User: The target is a PRC-barrel domain-containing protein from Streptomyces.

Target sequence: MSDGQSPWVGDLVHDEDTRRRGIVTDVRGGAVWVLRPEWGQGQWASRRPDRLTLIMLREDLRDQV

Starting nanobody, numbered sequentially: QVQLQESGGGLVQPGGSLRLSCAASGFTVRSNSLSWVRQAPGEGREWVSDITSGTGRTYYADSVKGRFTIARDNVKNTLYLLMDSLKSDDTAVYYCARRVLDERTLRLIFYWGQGTQVTVSS

Backbone model:
């Protein structure tokens, strides 16, 4: 298993601190996770990757028609 | 044509049970991550449950955890939501959805059904 409990770009997560679901769009300097909501506009950031619960890996969100 | 069609909604008393179905066409339920989302009158959409492609891992909103079960039938190409111990707060239109990440923009693209009404009333 990878030791990466932290989510990566393209993963869908639940941010336990803000109670919001979002896609990780960037990880700045290994310290700041930038998130975009599932729908609508905006973004937010987290410095607490231990509070970002993985919902779906990026690969689970591929179009597989 | 890619379509999702929900059914199985209805009127039920508190404490009752219901099974929602979502018939899929144009893709397979095994190979796609699928979700149930609900919308109560005058409110925004609320995520209910997910099932991932391949492995079939399941996730639930805290408000439904322990009461609802998401399942898929790969033979019938159908997604289910089994709802037990229903409460008035569960009253909503329930939609099944396929979510696909656009790799270029990192935005989710949603494919929705037309929804099925669930009403929990004494």
């Amino acid at each position: 298993m990878s030791d990466g409990q932290s989510p990566w770009v393209g993963d869908l997560v639940h941010d336990e601190d803000t109670r919001r679901r979002g896609i990780v769009t960037d990880v700045r300097g290994g310290a700041v996770w930038v998130l975009r909501p599932e729908w609508g506009q905006g973004q937010w950031a987290s410095r607490r990757p231990d509070r970002l619960t993985l919902i779906m890996l990026r690969e689970d969100l591929r179009d597989q028609v | 044509q890619v379509q999702l069609q929900e059914s199985g909604g209805g009127l039920v008393q508190p404490g009752g049970s219901l099974r929602l179905s979502c018939a899929a066409s144009g893709f397979t339920v095994r190979s796609n991550s699928l979700s149930w989302v609900r919308q109560a009158p005058g409110e925004g959409r609320e995520w209910v449950s997910d099932i991932t492609s391949g492995t079939g891992r399941t996730y639930y909103a805290d408000s439904v955890k322990g009461r609802f079960t998401i399942a898929r039938d790969n033979v019938k190409n159908t997604l289910y939501l089994l709802m037990d111990s229903l409460k008035s707060d569960d009253t909503a239109v329930y939609y099944c959805a396929r979510r696909v990440l656009d790799e270029r923009t990192l935005r989710l693209i949603f494919y929705w059904g037309q929804g099925t009404q669930v009403t929990v009333s004494s």

Model: All structures and binding effects here, however plausible, are computed rather than measured.

User: The first candidate changes the binder's D to S at position 50 and L to R at position 106. What happens?

Model: D50 forms a salt bridge with target R21 and touches M56; L106 contacts target V9, T25 and R36. Predicted affinity falls sharply, and no reliable pose emerges. Losing the charge pair, the hydrophobic contact or both may be responsible.

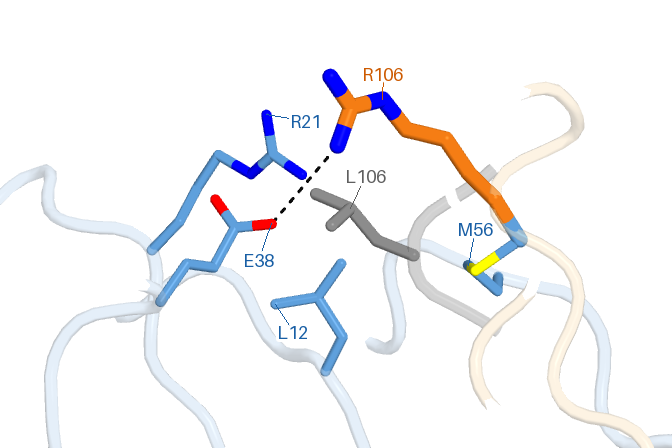
L to R at position 106 near target R21, E38 and M56, with the old binder overlaid on the new pose (old side chain gray, new orange, target blue). Throughout, dashed lines are the polar contacts of just the one model drawn; the description keeps to bonds found in a majority of the models.

User: What about L to Q at position 106 and R to A at position 107?

Model: L106 rests on target V9 and T25, and R107 lies against the similarly charged target R36. Predicted affinity decreases. The pose is uncertain, but lost packing may outweigh any relief from repulsion.

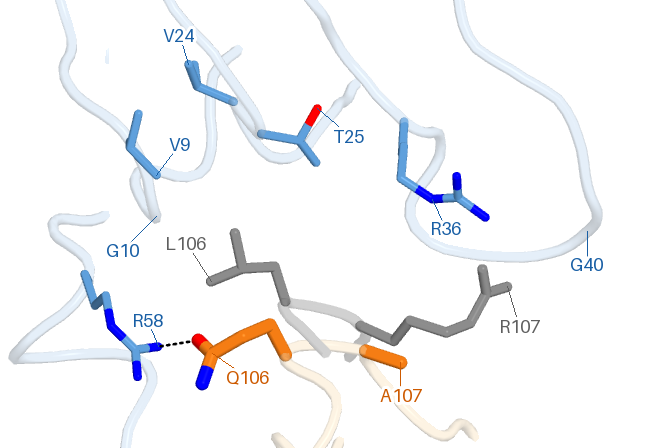
L to Q at position 106 and R to A at position 107, near target V9, T25 and R36.

User: And S to K at position 53 with E to D at position 103?

Model: S53 grazes target D60 and Q64, while E103 pairs with target R58. Predicted affinity holds steady. K53 reaches target E59 and D60, and D103 pairs with target R58 and R62, yet these contacts bring no evident benefit.

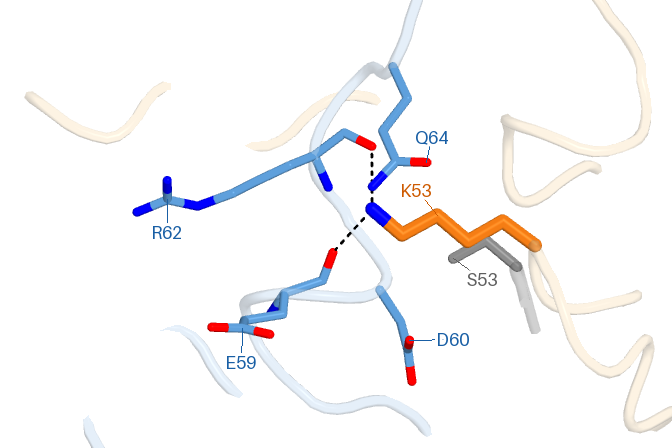
S to K at position 53, near target E59 and D60.

User: S to K at position 33 and L to V at position 101?

Model: S33 touches target M56 and hydrogen-bonds to the D60 backbone; L101 nestles against target G10, I23 and L61. The predicted loss is large, with no dependable pose. Lysine may crowd its site, and valine may be too short.

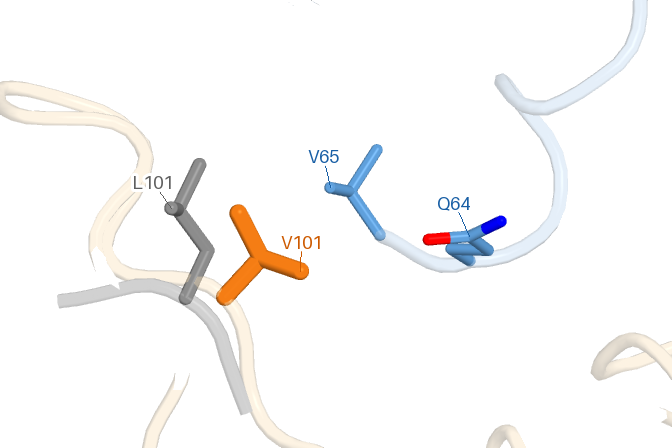
L to V at position 101 near target Q64 and V65, with the old binder overlaid on the new pose.

User: How about E to M at position 103 and R to E at position 107?

Model: E103 pairs with target R58, and R107 leans on target R36. Together the substitutions are expected to hurt. The binder's placement is unclear, though methionine cannot keep the salt bridge.

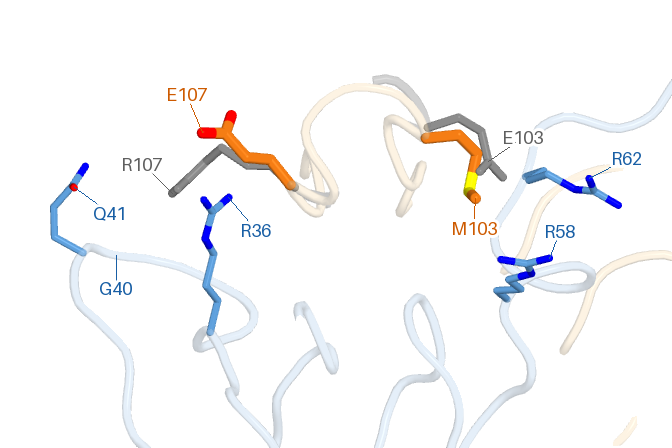
E to M at position 103 and R to E at position 107, near target R58 and R36.

User: S to A at position 53 with R to E at position 99?

Model: S53 makes only glancing contact. R99 pairs with target E38 and touches M56, but sits near the target's positive R21. Predicted affinity falls steeply, leaving no trustworthy pose. Glutamate may simply trade repulsion from R21 for repulsion from E38.

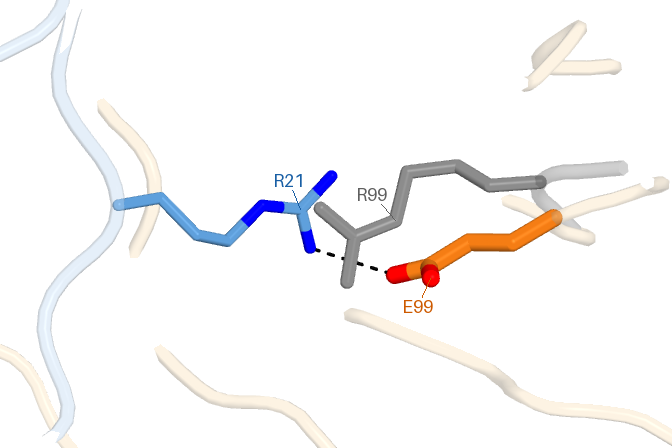
R to E at position 99 near target R21, with the old binder overlaid on the new pose.

User: What follows from E to D at position 103 and T to P at position 105?

Model: E103 pairs with target R58, and the T105 backbone hydrogen-bonds to target R36. Predicted affinity is about unchanged. D103 keeps its salt bridge, but P105 loses contact and binder R99 parts from target E38, so the contacts leave this tolerance unexplained.

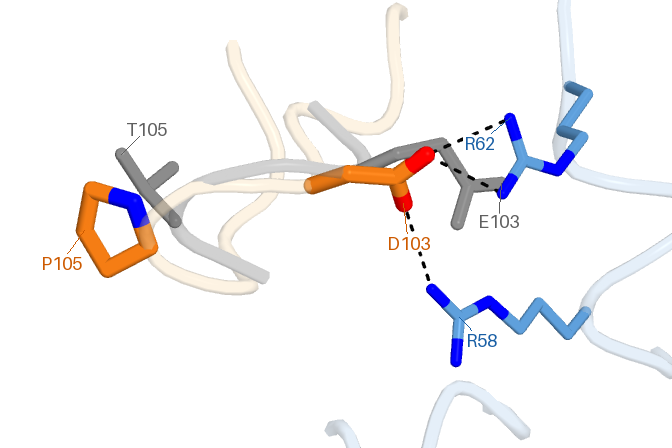
E to D at position 103 and T to P at position 105, with target R58 and R62.

User: N to T at position 32 and R to H at position 107?

Model: N32 hydrogen-bonds to the target's Q64 backbone, and R107 lies against target R36. There is no clear predicted change, so the starting design remains the running best. T32 bonds to target D63 and H107 to target R36, perhaps an even exchange.

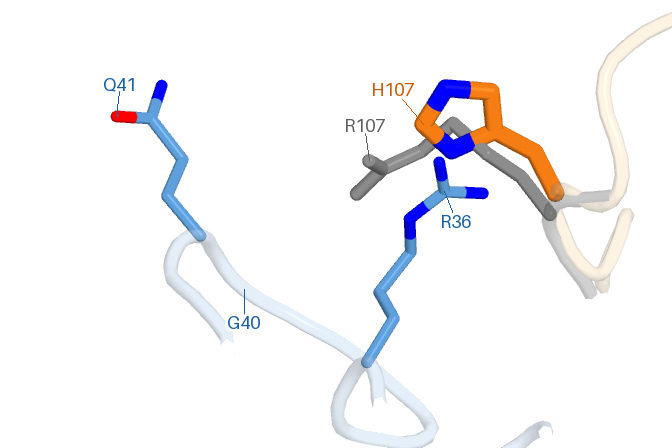
R to H at position 107, near target R36 and G40.

User: And T to V at position 52 with Y to W at position 59?

Model: T52 touches target M56 and D60; Y59 rests on target I55 and bonds to its backbone. Predicted affinity rises, making this the running best. V52 keeps the same partners, while W59 spans target T53 and I55. More hydrophobic coverage plausibly helps, though neither substitution is isolated.

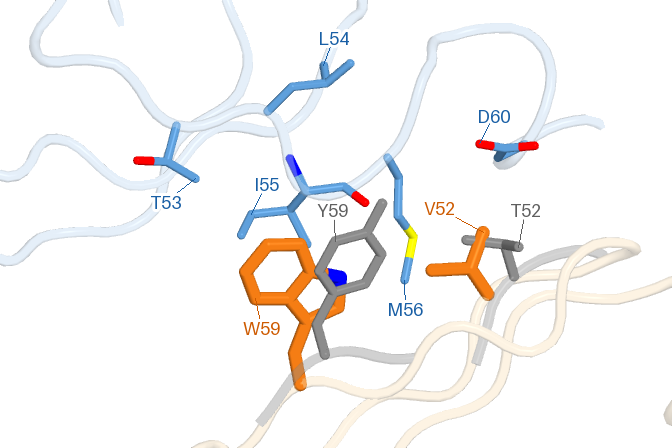
T to V at position 52 and Y to W at position 59, near target T53, I55 and M56.

User: What about S to A at position 53, G to R at position 54 and R to T at position 99?

Model: S53 brushes target D60, G54 has no stable contact, and R99 sits among target R21, E38 and M56. There is a predicted gain, and all three carry forward. R54 forms salt bridges with target E59 and D60, while T99 only grazes target L61. The new charge pairs or reduced repulsion from R21 could explain it.

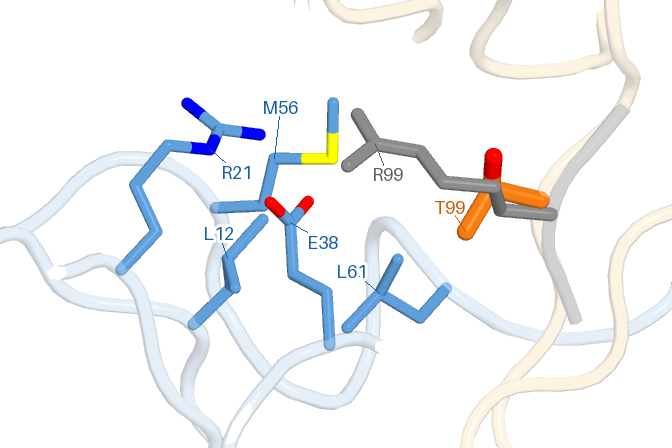
R to T at position 99, near target R21, E38 and L61.

User: D to Q at position 50, L to T at position 106 and F to R at position 110?

Model: D50 pairs with target R21, L106 covers target V9 and T25, and F110 meets target W39. Predicted affinity decreases greatly. No pose is convincing, possibly because a salt bridge and hydrophobic packing are disrupted together.

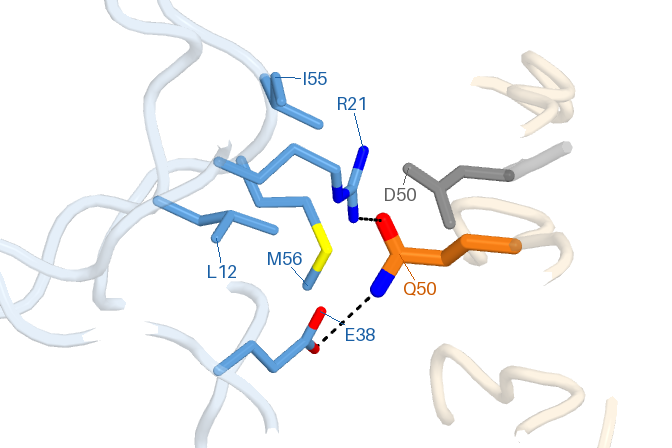
D to Q at position 50, near target R21 and M56.

User: How do S to R at position 31 and T to S at position 55 fare?

Model: S31 skims target Q64, and T55 has no lasting contact. Predicted affinity increases, and both join the running best. R31 hydrogen-bonds to Q64, which may contribute, while S55 stays unengaged. Binder R54 loses its salt bridges, suggesting they are dispensable.

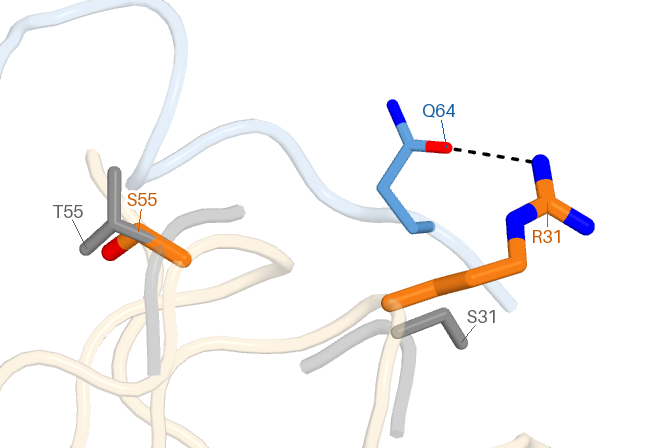
S to R at position 31 and T to S at position 55, with target Q64.

User: R to M at position 98, L to V at position 101 and R to T at position 107?

Model: R98 pairs with target D63 and touches V65. L101 contacts target G10, I23, R58 and L61, and R107 meets target R36 and the G40 backbone. These are expected to hurt badly. M98 touches D63 without a salt bridge, V101 retains only L61, and T107 only R36. Any of these losses could matter.

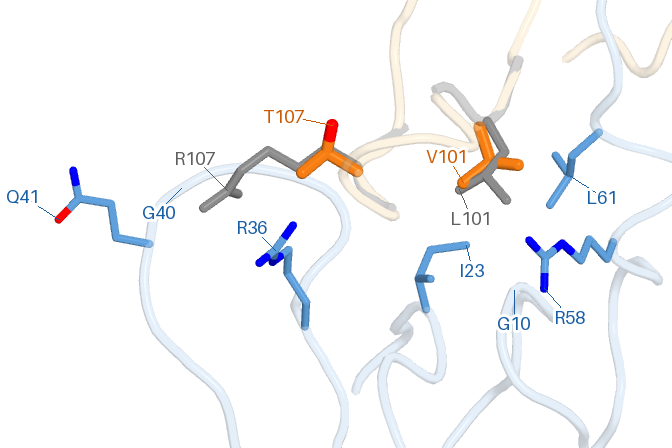
L to V at position 101 and R to T at position 107, near target I23, L61 and R36.

User: What about A to S at position 53 and T to R at position 99?

Model: A53 lightly touches target D60, as T99 does target L61. Restoring the original residues brings a large predicted loss. S53 still only grazes D60, while R99 regains target E38 but again approaches target R21. That repulsion may cost more than the salt bridge returns.

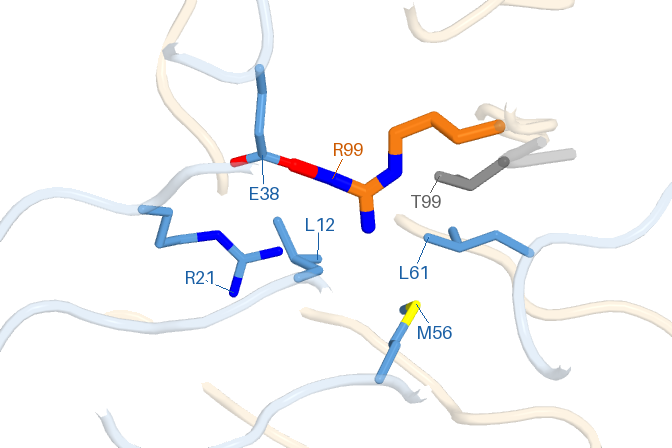
T to R at position 99, near target R21 and E38.

User: G to S at position 26, N to S at position 32 and Y to M at position 111?

Model: G26 brushes target V65, N32 skims target R62, Q64 and V65, and Y111 has no stable partner. Predicted affinity falls. Of the new residues, only S32 grazes the target, at Q64. Binder V2 loses target V65, but other contacts form, so the cause is unclear.

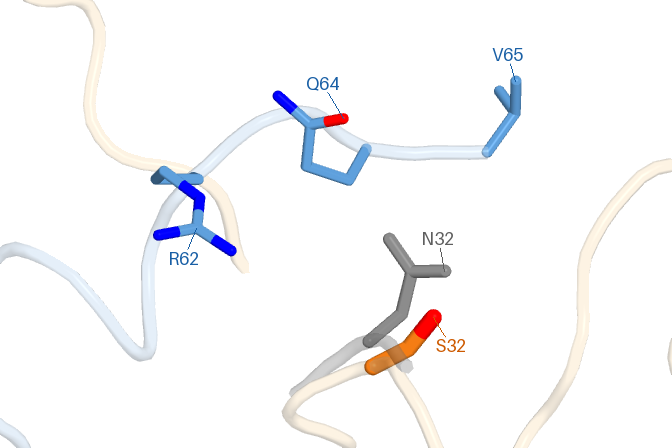
N to S at position 32, near target R62, Q64 and V65.

User: And R to M at position 54 with R to F at position 107?

Model: R54 hydrogen-bonds to target Q64; R107 touches target R36 and bonds to the G40 backbone. Predicted affinity decreases. M54 disengages and F107 keeps only R36, so the missing hydrogen bonds are a likely cause.

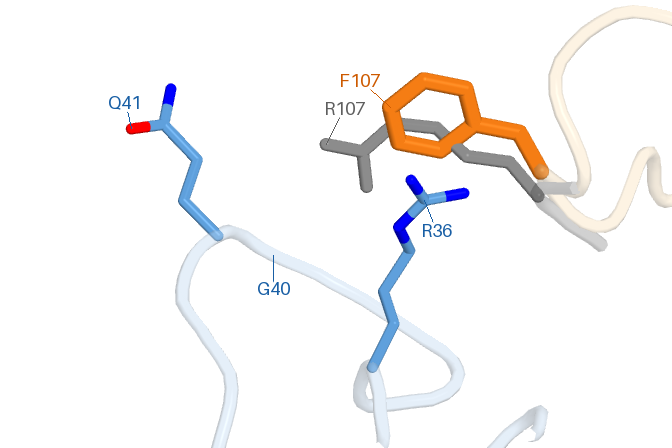
R to F at position 107, near target R36 and G40.

User: Which design is best overall, and what does this target want?

Model: The twelfth candidate is best, with predicted affinity far above the start. It carries R31, V52, A53, R54, S55, W59 and T99.

Final sequence: QVQLQESGGGLVQPGGSLRLSCAASGFTVRRNSLSWVRQAPGEGREWVSDIVARSGRTWYADSVKGRFTIARDNVKNTLYLLMDSLKSDDTAVYYCARTVLDERTLRLIFYWGQGTQVTVSS

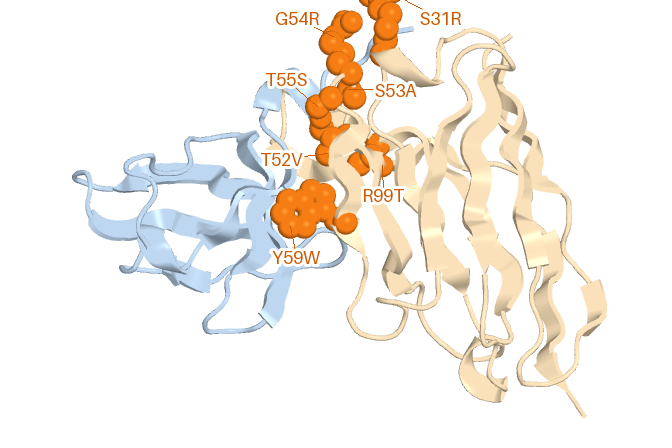
The final complex, with the target pale blue, the binder pale orange and side chains that differ from the start as orange spheres.

The predictions favor hydrophobic side chains in CDR3: L101 and L108 against target I23 and L61, L106 against target V9 and T25, and F110 against target W39. In CDR2, they favor nonpolar V52 and aromatic W59 over target T53, I55 and M56.

Around that packing, the favored design pairs binder D50, R98 and E103 with target R21, D63 and R58, respectively, and aspartate also appears acceptable at 103. Binder R31 and R54 hydrogen-bond to target Q64, while S33 and R107 bond to the target backbone. Small, neutral threonine seems to suit position 99, between opposite target charges.

The predictions argue against a charge at 99, a bulky residue at 33, shorter or polar replacements for L101 and L106, and removing those salt bridges. Because every candidate combines substitutions, each single-position preference remains an inference.